The target is a ricin B lectin domain-containing protein from Pseudomonadota, and the starting design is a 94-residue helical minibinder.

Target sequence: MTAYVIQSLQNTNLCIGVNSAAAGSPVTLQVLSGIGGTNSQWNMDPNSGYITLASNPSLCLDVQGYDGQQGQVIVASMVLGRTSQLWNWVGRAPNISNVQYPQMVLDNANNNATPGNPILVWPYNGGQNQKWSCLGVPALKAMLEAA

Starting design: DDDEELSAEERELIAEALGYSSANELWLDFFRALVTYFYNRGRSGGSDSPFPFPSSALTSARNIDDLTPEERREIRRAVRRILRAEYRKLLRRQ

Predicted complex (target, then binder):
Amino acid sequence: MTAYVIQSLQNTNLCIGVNSAAAGSPVTLQVLSGIGGTNSQWNMDPNSGYITLASNPSLCLDVQGYDGQQGQVIVASMVLGRTSQLWNWVGRAPNISNVQYPQMVLDNANNNATPGNPILVWPYNGGQNQKWSCLGVPALKAMLEAA
Amino acid sequence: DDDEELSAEERELIAEALGYSSANELWLDFFRALVTYFYNRGRSGGSDSPFPFPSSALTSARNIDDLTPEERREIRRAVRRILRAEYRKLLRRQ
């Protein structure tokens, strides 16, 4: 399975990641260097809808409080059937929406495109801070090697 | 010198070797990476892109849907060259 970097289109030097591969860790903007740090790579399986941390695949994107309404995005232990942990991105580019509440999308809080800024689920508003590019790690490797 | 289209079989072999589920997924990821990671970063950092820019300056390349037909053609040519290089690497490992 190909790992992905979830790059901010508000600031293409940044991507989604965590500082710790531990349950409950908040998801924040991270500096995108090379192919991304180990805690900024994600397994994105459109058949299941889970977005798991590549460095610890037992952890997936969820919303604090385990309710897909507005709130802080975290990594949490995977729970089968918990719809706050399921996401849609295929055919939804450049947005990534939550299955539990399809109007809620990944959002860089307060339009502050700096490292460490929190990632939220937030109502879709078409803002640049809600737009992402999912980049396959093998594509990044091949292009860096070609440079 | 790489005007030749990769065959359907060649594209699927590259996709399998790199862990993509299909040649279409491979193509889309490479296209997207060239545009949003390399091309846009090269523009913001001056002329230091590791890949040739299209023949005209891009003004809003952050959104793939906003590319002109000429920009798309030039980016497609660049992706084809990179994938051809990946295929050559695959053949050397045999």
């Amino acid at each position: 399975m190909t790992a992905y970097v979830i790059q901010s289109l508000q600031n293409t030097n940044l991507c989604i990641g965590v500082n710790s591969a531990a349950a409950g860790s908040p998801v924040t903007l991270q500096v995108l260097s090379g192919i991304g740090g180990t805690n900024s790579q994600w397994n994105m399986d459109p058949n299941s809808g889970y977005i798991t941390l590549a460095s610890n695949p037992s952890l997936c994107l969820d919303v604090q409080g385990y309710d897909g309404q507005q709130g802080q995005v975290i990594v949490a232990s995977m729970v089968l059937g918990r719809t706050s942990q399921l996401w849609n991105w295929v055919g939804r580019a450049p947005n990534i929406s939550n299955v539990q509440y399809p109007q809620m999308v990944l959002d860089n809080a307060n339009n502050n495109a700096t490292p460490g800024n929190p990632i939220l689920v937030w109502p879709y508003n078409g803002g640049q801070n809600q737009k992402w590019s999912c980049l396959g790690v093998p594509a990044l490797k091949a292009m860096l090697e070609a440079a | 010198d790489d005007d030749e289209e990769l065959s359907a079989e060649e594209r699927e072999l590259i996709a399998e070797a790199l862990g993509y589920s299909s040649a279409n997924e491979l193509w889309l990821d490479f296209f997207r990476a060239l545009v949003t990671y390399f091309y846009n970063r090269g523009r913001s950092g001056g002329s230091d892109s590791p890949f040739p820019f299209p023949s005209s300056a891009l003004t809003s390349a952050r959104n793939i849907d906003d590319l002109t037909p000429e920009e798309r053609r030039e980016i497609r040519r660049a992706v084809r060259r990179i994938l051809r290089a990946e295929y050559r690497k695959l053949l050397r490992r045999q």

The binder lays helix 2 across the target's C-terminal helix and neighbouring strands. Binder F30, A33, L34 and F38 gather around target M143, while binder T36, Y37 and R41 reach toward target Q7, L32 and N13, respectively. From binder helix 4, I82 and E86 rest on target A142, and K89 forms a salt bridge with target E145. All structures and binding outcomes here are computed, not measured.

## Candidate 1

Where does the variant with R41V, P50L and E86M land relative to the running best, the starting design?

It is predicted to fall far below, with no reliable pose. Binder R41 originally hydrogen-bonds to target N13 and the backbones of target T12 and L32, which a short, nonpolar valine side chain cannot do. Binder P50 and E86 also touch target A147 and A142, so the blame cannot be assigned to one replacement.

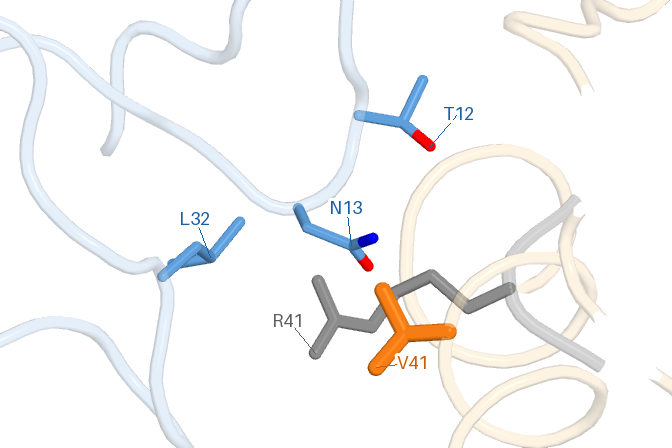
R41V beside target T12, N13 and L32, with the old side chain gray, the new one orange and target residues blue. In every panel, a dashed line is a polar contact in that particular model; a bond that most other predictions lack is treated as absent in the text.

## Candidate 2

In the model, do D29G and F51G tighten or loosen the complex?

They loosen it greatly, leaving the binder's placement uncertain. Binder D29 only grazes target Y4, C134, G136 and A139, while binder F51 leans on target M143. Glycine removes both side chains and makes the backbone more flexible, which may destabilise helix 2 at position 29.

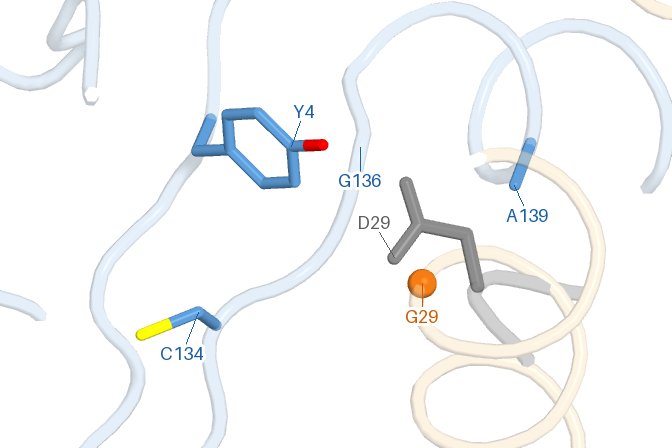
D29G laid onto the earlier pose, near target Y4, C134, G136 and A139.

## Candidate 3

Do A33G, L34F and Y37E strengthen the binder's hold?

No, predicted binding is much weaker, and no dependable pose emerges. Binder A33 and L34 originally meet target M143, and binder Y37 lies against target L32, L135 and L140. Glutamate would bring a charge to those leucines, a plausible penalty, though the other replacements also reshape this hydrophobic face.

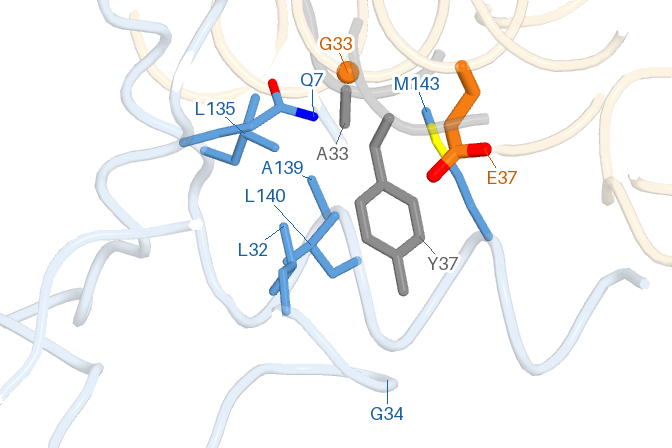
Y37E and A33G laid onto the earlier pose, near target L32, L135, L140 and M143.

## Candidate 4

How do F30L and I82T affect binding?

Favourably: predicted binding improves. Binder F30 spans target A139, A142 and M143, whereas leucine keeps only A139. At binder position 82, threonine keeps target A142 and trades M143 for A146.

The pose shifts, bringing binder L26 onto target A139 and moving binder A33 from target M143 to L140, while binder R32 loses its hydrogen bond to the target C134 backbone. Smaller side chains may let the helices settle together better, though neither is tested alone. Both carry forward in the new running best.

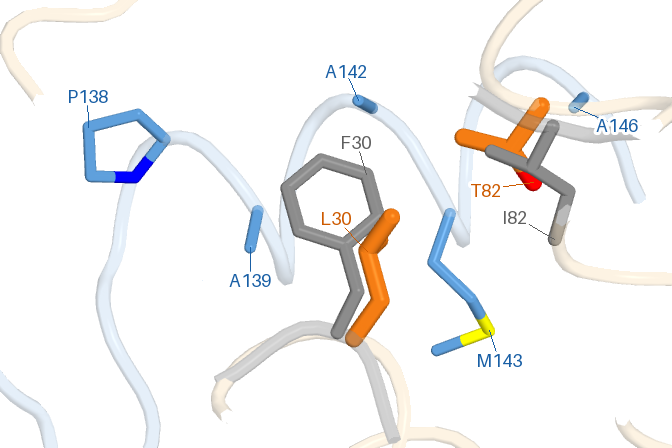
F30L and I82T against target A139, A142, M143 and A146.

## Candidate 5

Where do T36Q and E86Q place the design relative to the running best?

Far below it, by prediction. Binder T36 both nestles against target Q7 and hydrogen-bonds to it, but glutamine retains only a bond through its own backbone. Binder Q86 gains a hydrogen bond to target E145, yet the pose shifts and binder L26 leaves target A139. The loss of threonine's close fit is a likely cost.

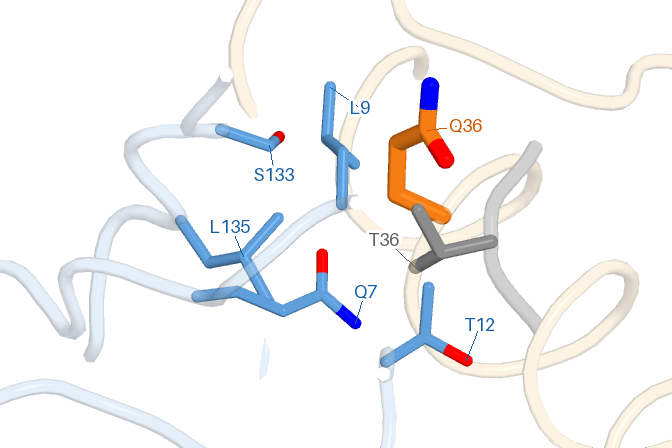
T36Q near target Q7, L9, T12, S133 and L135.

## Candidate 6

Is the modelled complex tighter or looser with A33L, L34W and S60P?

It is much looser. Binder position 33 expands from target L140 to L135, A139 and M143 as well, and W34 reaches beyond target M143 to A146 and A147. Binder position 60 has no lasting contact either way. The binder moves, and its Y20 loses target T2, P138 and the A139 backbone, suggesting that added bulk displaces existing interactions.

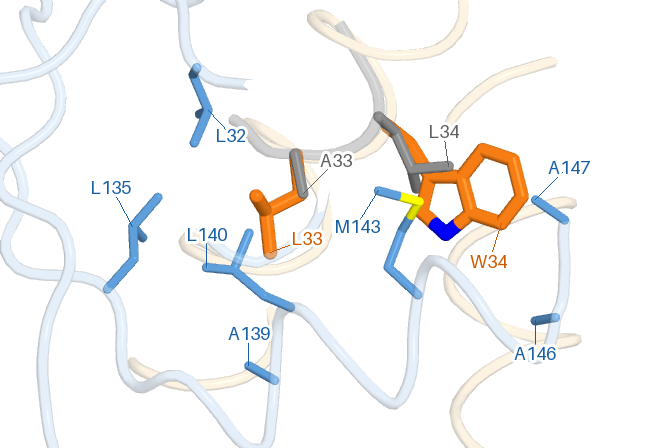
A33L and L34W near target L135, L140, M143 and A147, with the old binder laid onto the new pose.

## Candidate 7

Does the binder grip more firmly with N40K and S60P?

No, its predicted grip is far weaker. Binder N40 hydrogen-bonds to target T12, whereas the longer lysine lies against target N13 without that bond. The pose shifts, and binder Y20 loses its bond to the target A139 backbone. Binder P60 merely brushes target Q10, but proline could also distort helix 3.

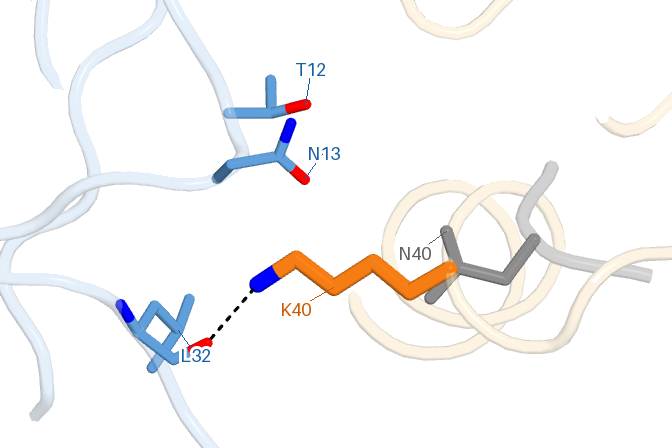
N40K near target T12, N13 and L32, with the old binder laid onto the new pose.

## Candidate 8

What is the effect of A8P, A85L and E86Q on binding?

Predicted binding improves. Binder A85 has no steady contact, but leucine reaches target E145 and A146. Binder Q86 stays on target A142 and exchanges a like-charge approach to E145 for a hydrogen bond. Binder position 8 remains off the interface.

Added packing and relief of repulsion probably both help, although E86Q also appears in candidate 5 and so does not guarantee a gain. All three replacements join the running best.

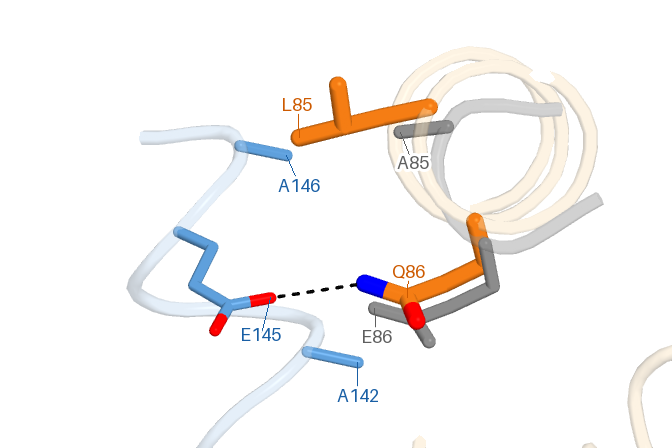
E86Q and A85L beside target A142, E145 and A146.

## Candidate 9

How does the variant with N24D, Y37L and N40K compare with the running best?

It is predicted to sit far below. Binder Y37 now rests on target M143, and leucine adds target L135 and L140. However, binder K40 touches target T12 without asparagine's hydrogen bond, and binder T36 loses its packing against target Q7 and T12. Binder position 24 stays clear of the target. Extra hydrophobic contact apparently fails to offset the disturbed polar patch.

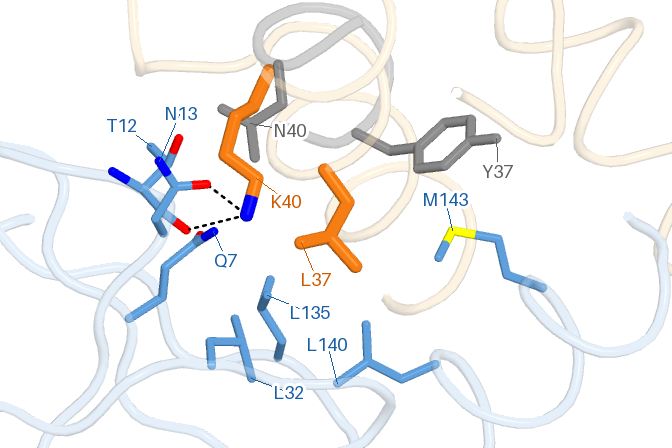
Y37L and N40K near target T12, L135, L140 and M143.

## Candidate 10

Do T36Q and Y37L tighten or loosen the modelled complex?

They loosen it sharply. Binder Q36 only skims target Q7, L9 and T12, losing threonine's hydrogen bond to Q7. Binder L37 gives up tyrosine's contact with target M143 and finds no stable substitute. Its different behaviour in candidate 9 suggests that its fit depends on its neighbours.

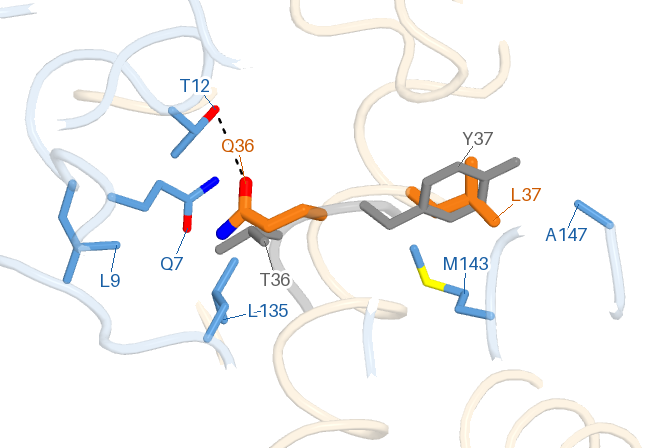
T36Q and Y37L near target Q7, L9, T12 and M143.

## Candidate 11

Do D29Q, R32K and R81L strengthen the hold on the target?

No, predicted binding drops steeply, with no trustworthy pose. All three original binder residues make only glancing contact: D29 around target G136, R32 along target S133 to L135, and R81 at target A146. These contacts do not explain so large a loss.

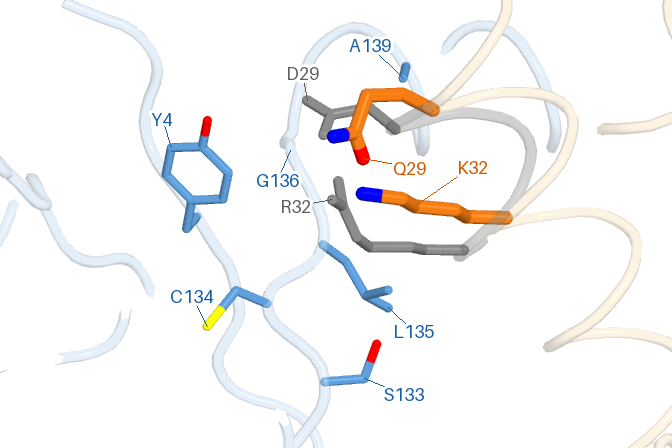
D29Q and R32K laid onto the earlier pose, near target Y4, S133, C134, L135 and G136.

## Candidate 12

How does binding respond to L26M, R32Q and L34V?

It suffers badly in the prediction. Binder M26 loses leucine's contact with target A139, although Q32 settles more closely on target L135 and V34 keeps target M143. The pose shifts, and binder T36 leaves target T12. The lost contacts may matter, as may valine's poorer suitability for a helix.

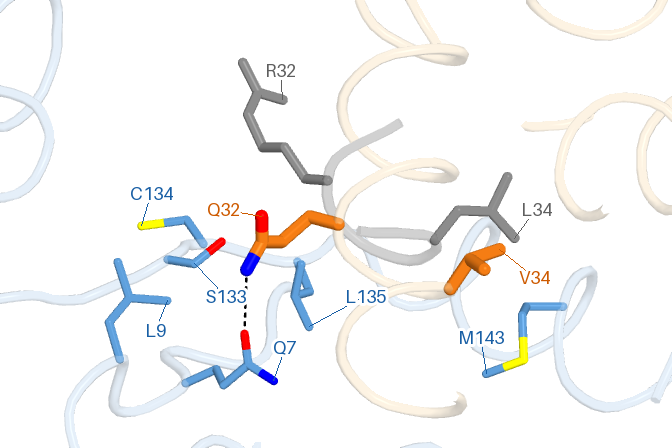
R32Q and L34V near target S133, C134, L135 and M143.

## Candidate 13

Where do A33L and T36Q land against the running best?

Far beneath it, according to the model. Binder L33 again spreads from target L140 onto L135, A139 and M143. Binder Q36 loses the hydrogen bond to target Q7, and binder L26 leaves target A139. Both replacements enlarge side chains facing the target, which may keep helix 2 from seating closely.

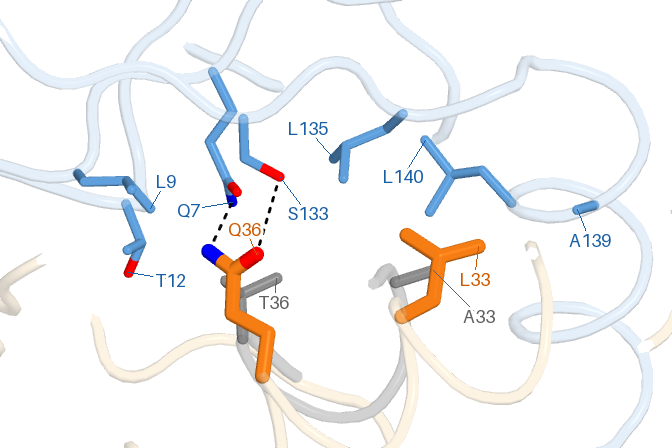
T36Q and A33L near target Q7, T12, L135, A139 and L140.

## Candidate 14

In the model, do A33L and L34W make the complex tighter or looser?

Much looser. The larger side chains cover more of the target helix, with binder W34 reaching target A146 and A147. The pose moves, however, taking binder Y20 off target P138 and A139, and binder L26 off A139. This echoes candidate 6 without S60P, strengthening the inference that the pair is too bulky.

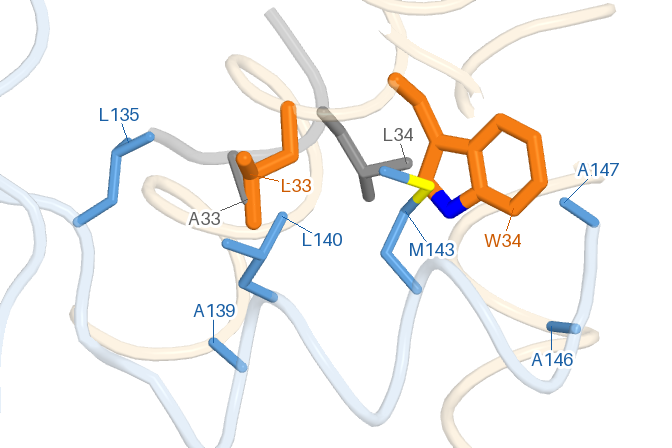
A33L and L34W against target L135, A139, L140, M143, A146 and A147.

## Candidate 15

Is the binder's hold stronger with L26V, R32I and N40L?

No, it is expected to be far weaker. The shorter binder V26 no longer reaches target A139, and L40's side chain cannot hydrogen-bond to target T12. Binder I32, like arginine, only grazes target S133 to L135. As the pose shifts, binder Y37 also leaves target M143, so losses along helix 2 probably add up.

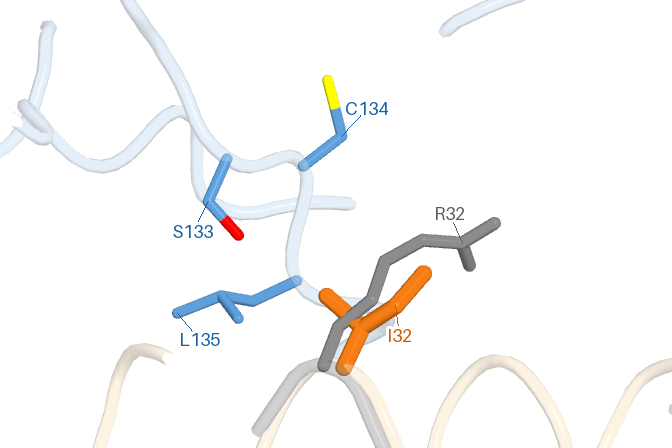
R32I beside target S133, C134 and L135.

## Candidate 16

What do E5P and A33L do to binding?

Predicted binding deteriorates greatly, and the pose becomes unreliable. Binder E5 lies in a loop with no steady target contact, while binder A33 sits against target L140. Crowding by leucine is the likelier cause, since every candidate carrying it fares poorly, though it is never tested alone.

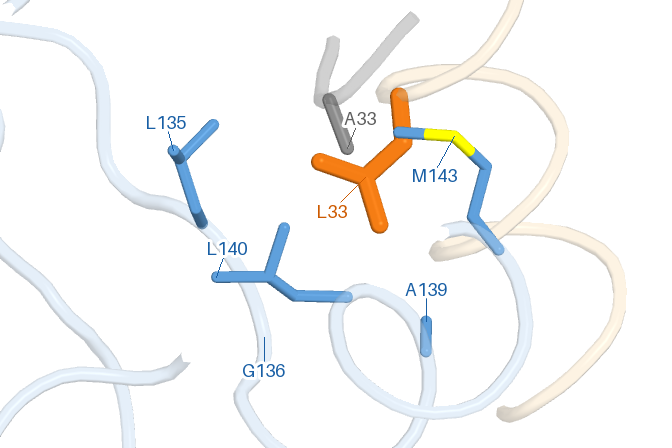
A33L near target L135, G136, A139, L140 and M143.

## What the target favors

The best design overall is candidate 8, carrying A8P, F30L, I82T, A85L and E86Q. Its modelled interface is confident, and it is predicted to bind far better than the start.

Final design: DDDEELSPEERELIAEALGYSSANELWLDLFRALVTYFYNRGRSGGSDSPFPFPSSALTSARNIDDLTPEERREIRRAVRRTLRLQYRKLLRRQ

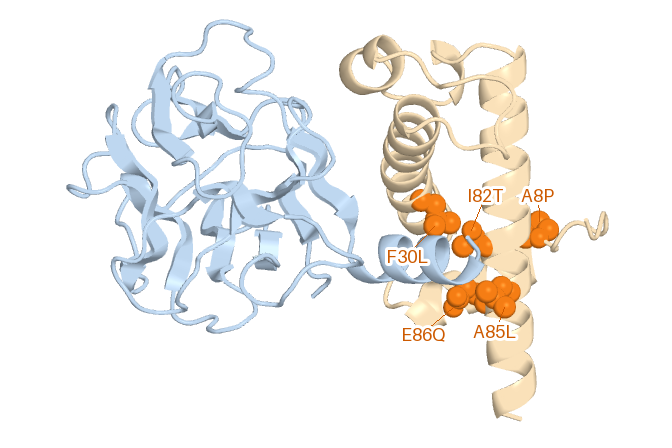
The final complex, with the target pale blue, the binder pale orange and side chains that differ from the start as orange spheres.

The predictions favor a closely fitted hydrophobic face against the target's C-terminal helix. Binder L26 and L30 cover target A139, a small A33 meets target L140, and L34 and Y37 rest on target M143. Binder Y20 secures one end through target P138 and the A139 backbone.

Beside this face, the predictions favor short polar side chains, with binder T36 bonding to target Q7 and N40 to target T12. On helix 4, they favor a compact T82 at target A142, a hydrophobic L85 at target E145 and A146, and a neutral Q86 and positive K89 facing E145.

Because replacements always come in groups, individual preferences remain inferences. The predictions argue against added bulk at binder positions 33 and 34, longer or nonpolar substitutes at 36 and 40, glycine in helix 2, and negative charge at 37 or near target E145. Touching more of the target is a poor trade when it dislodges the contacts already in place.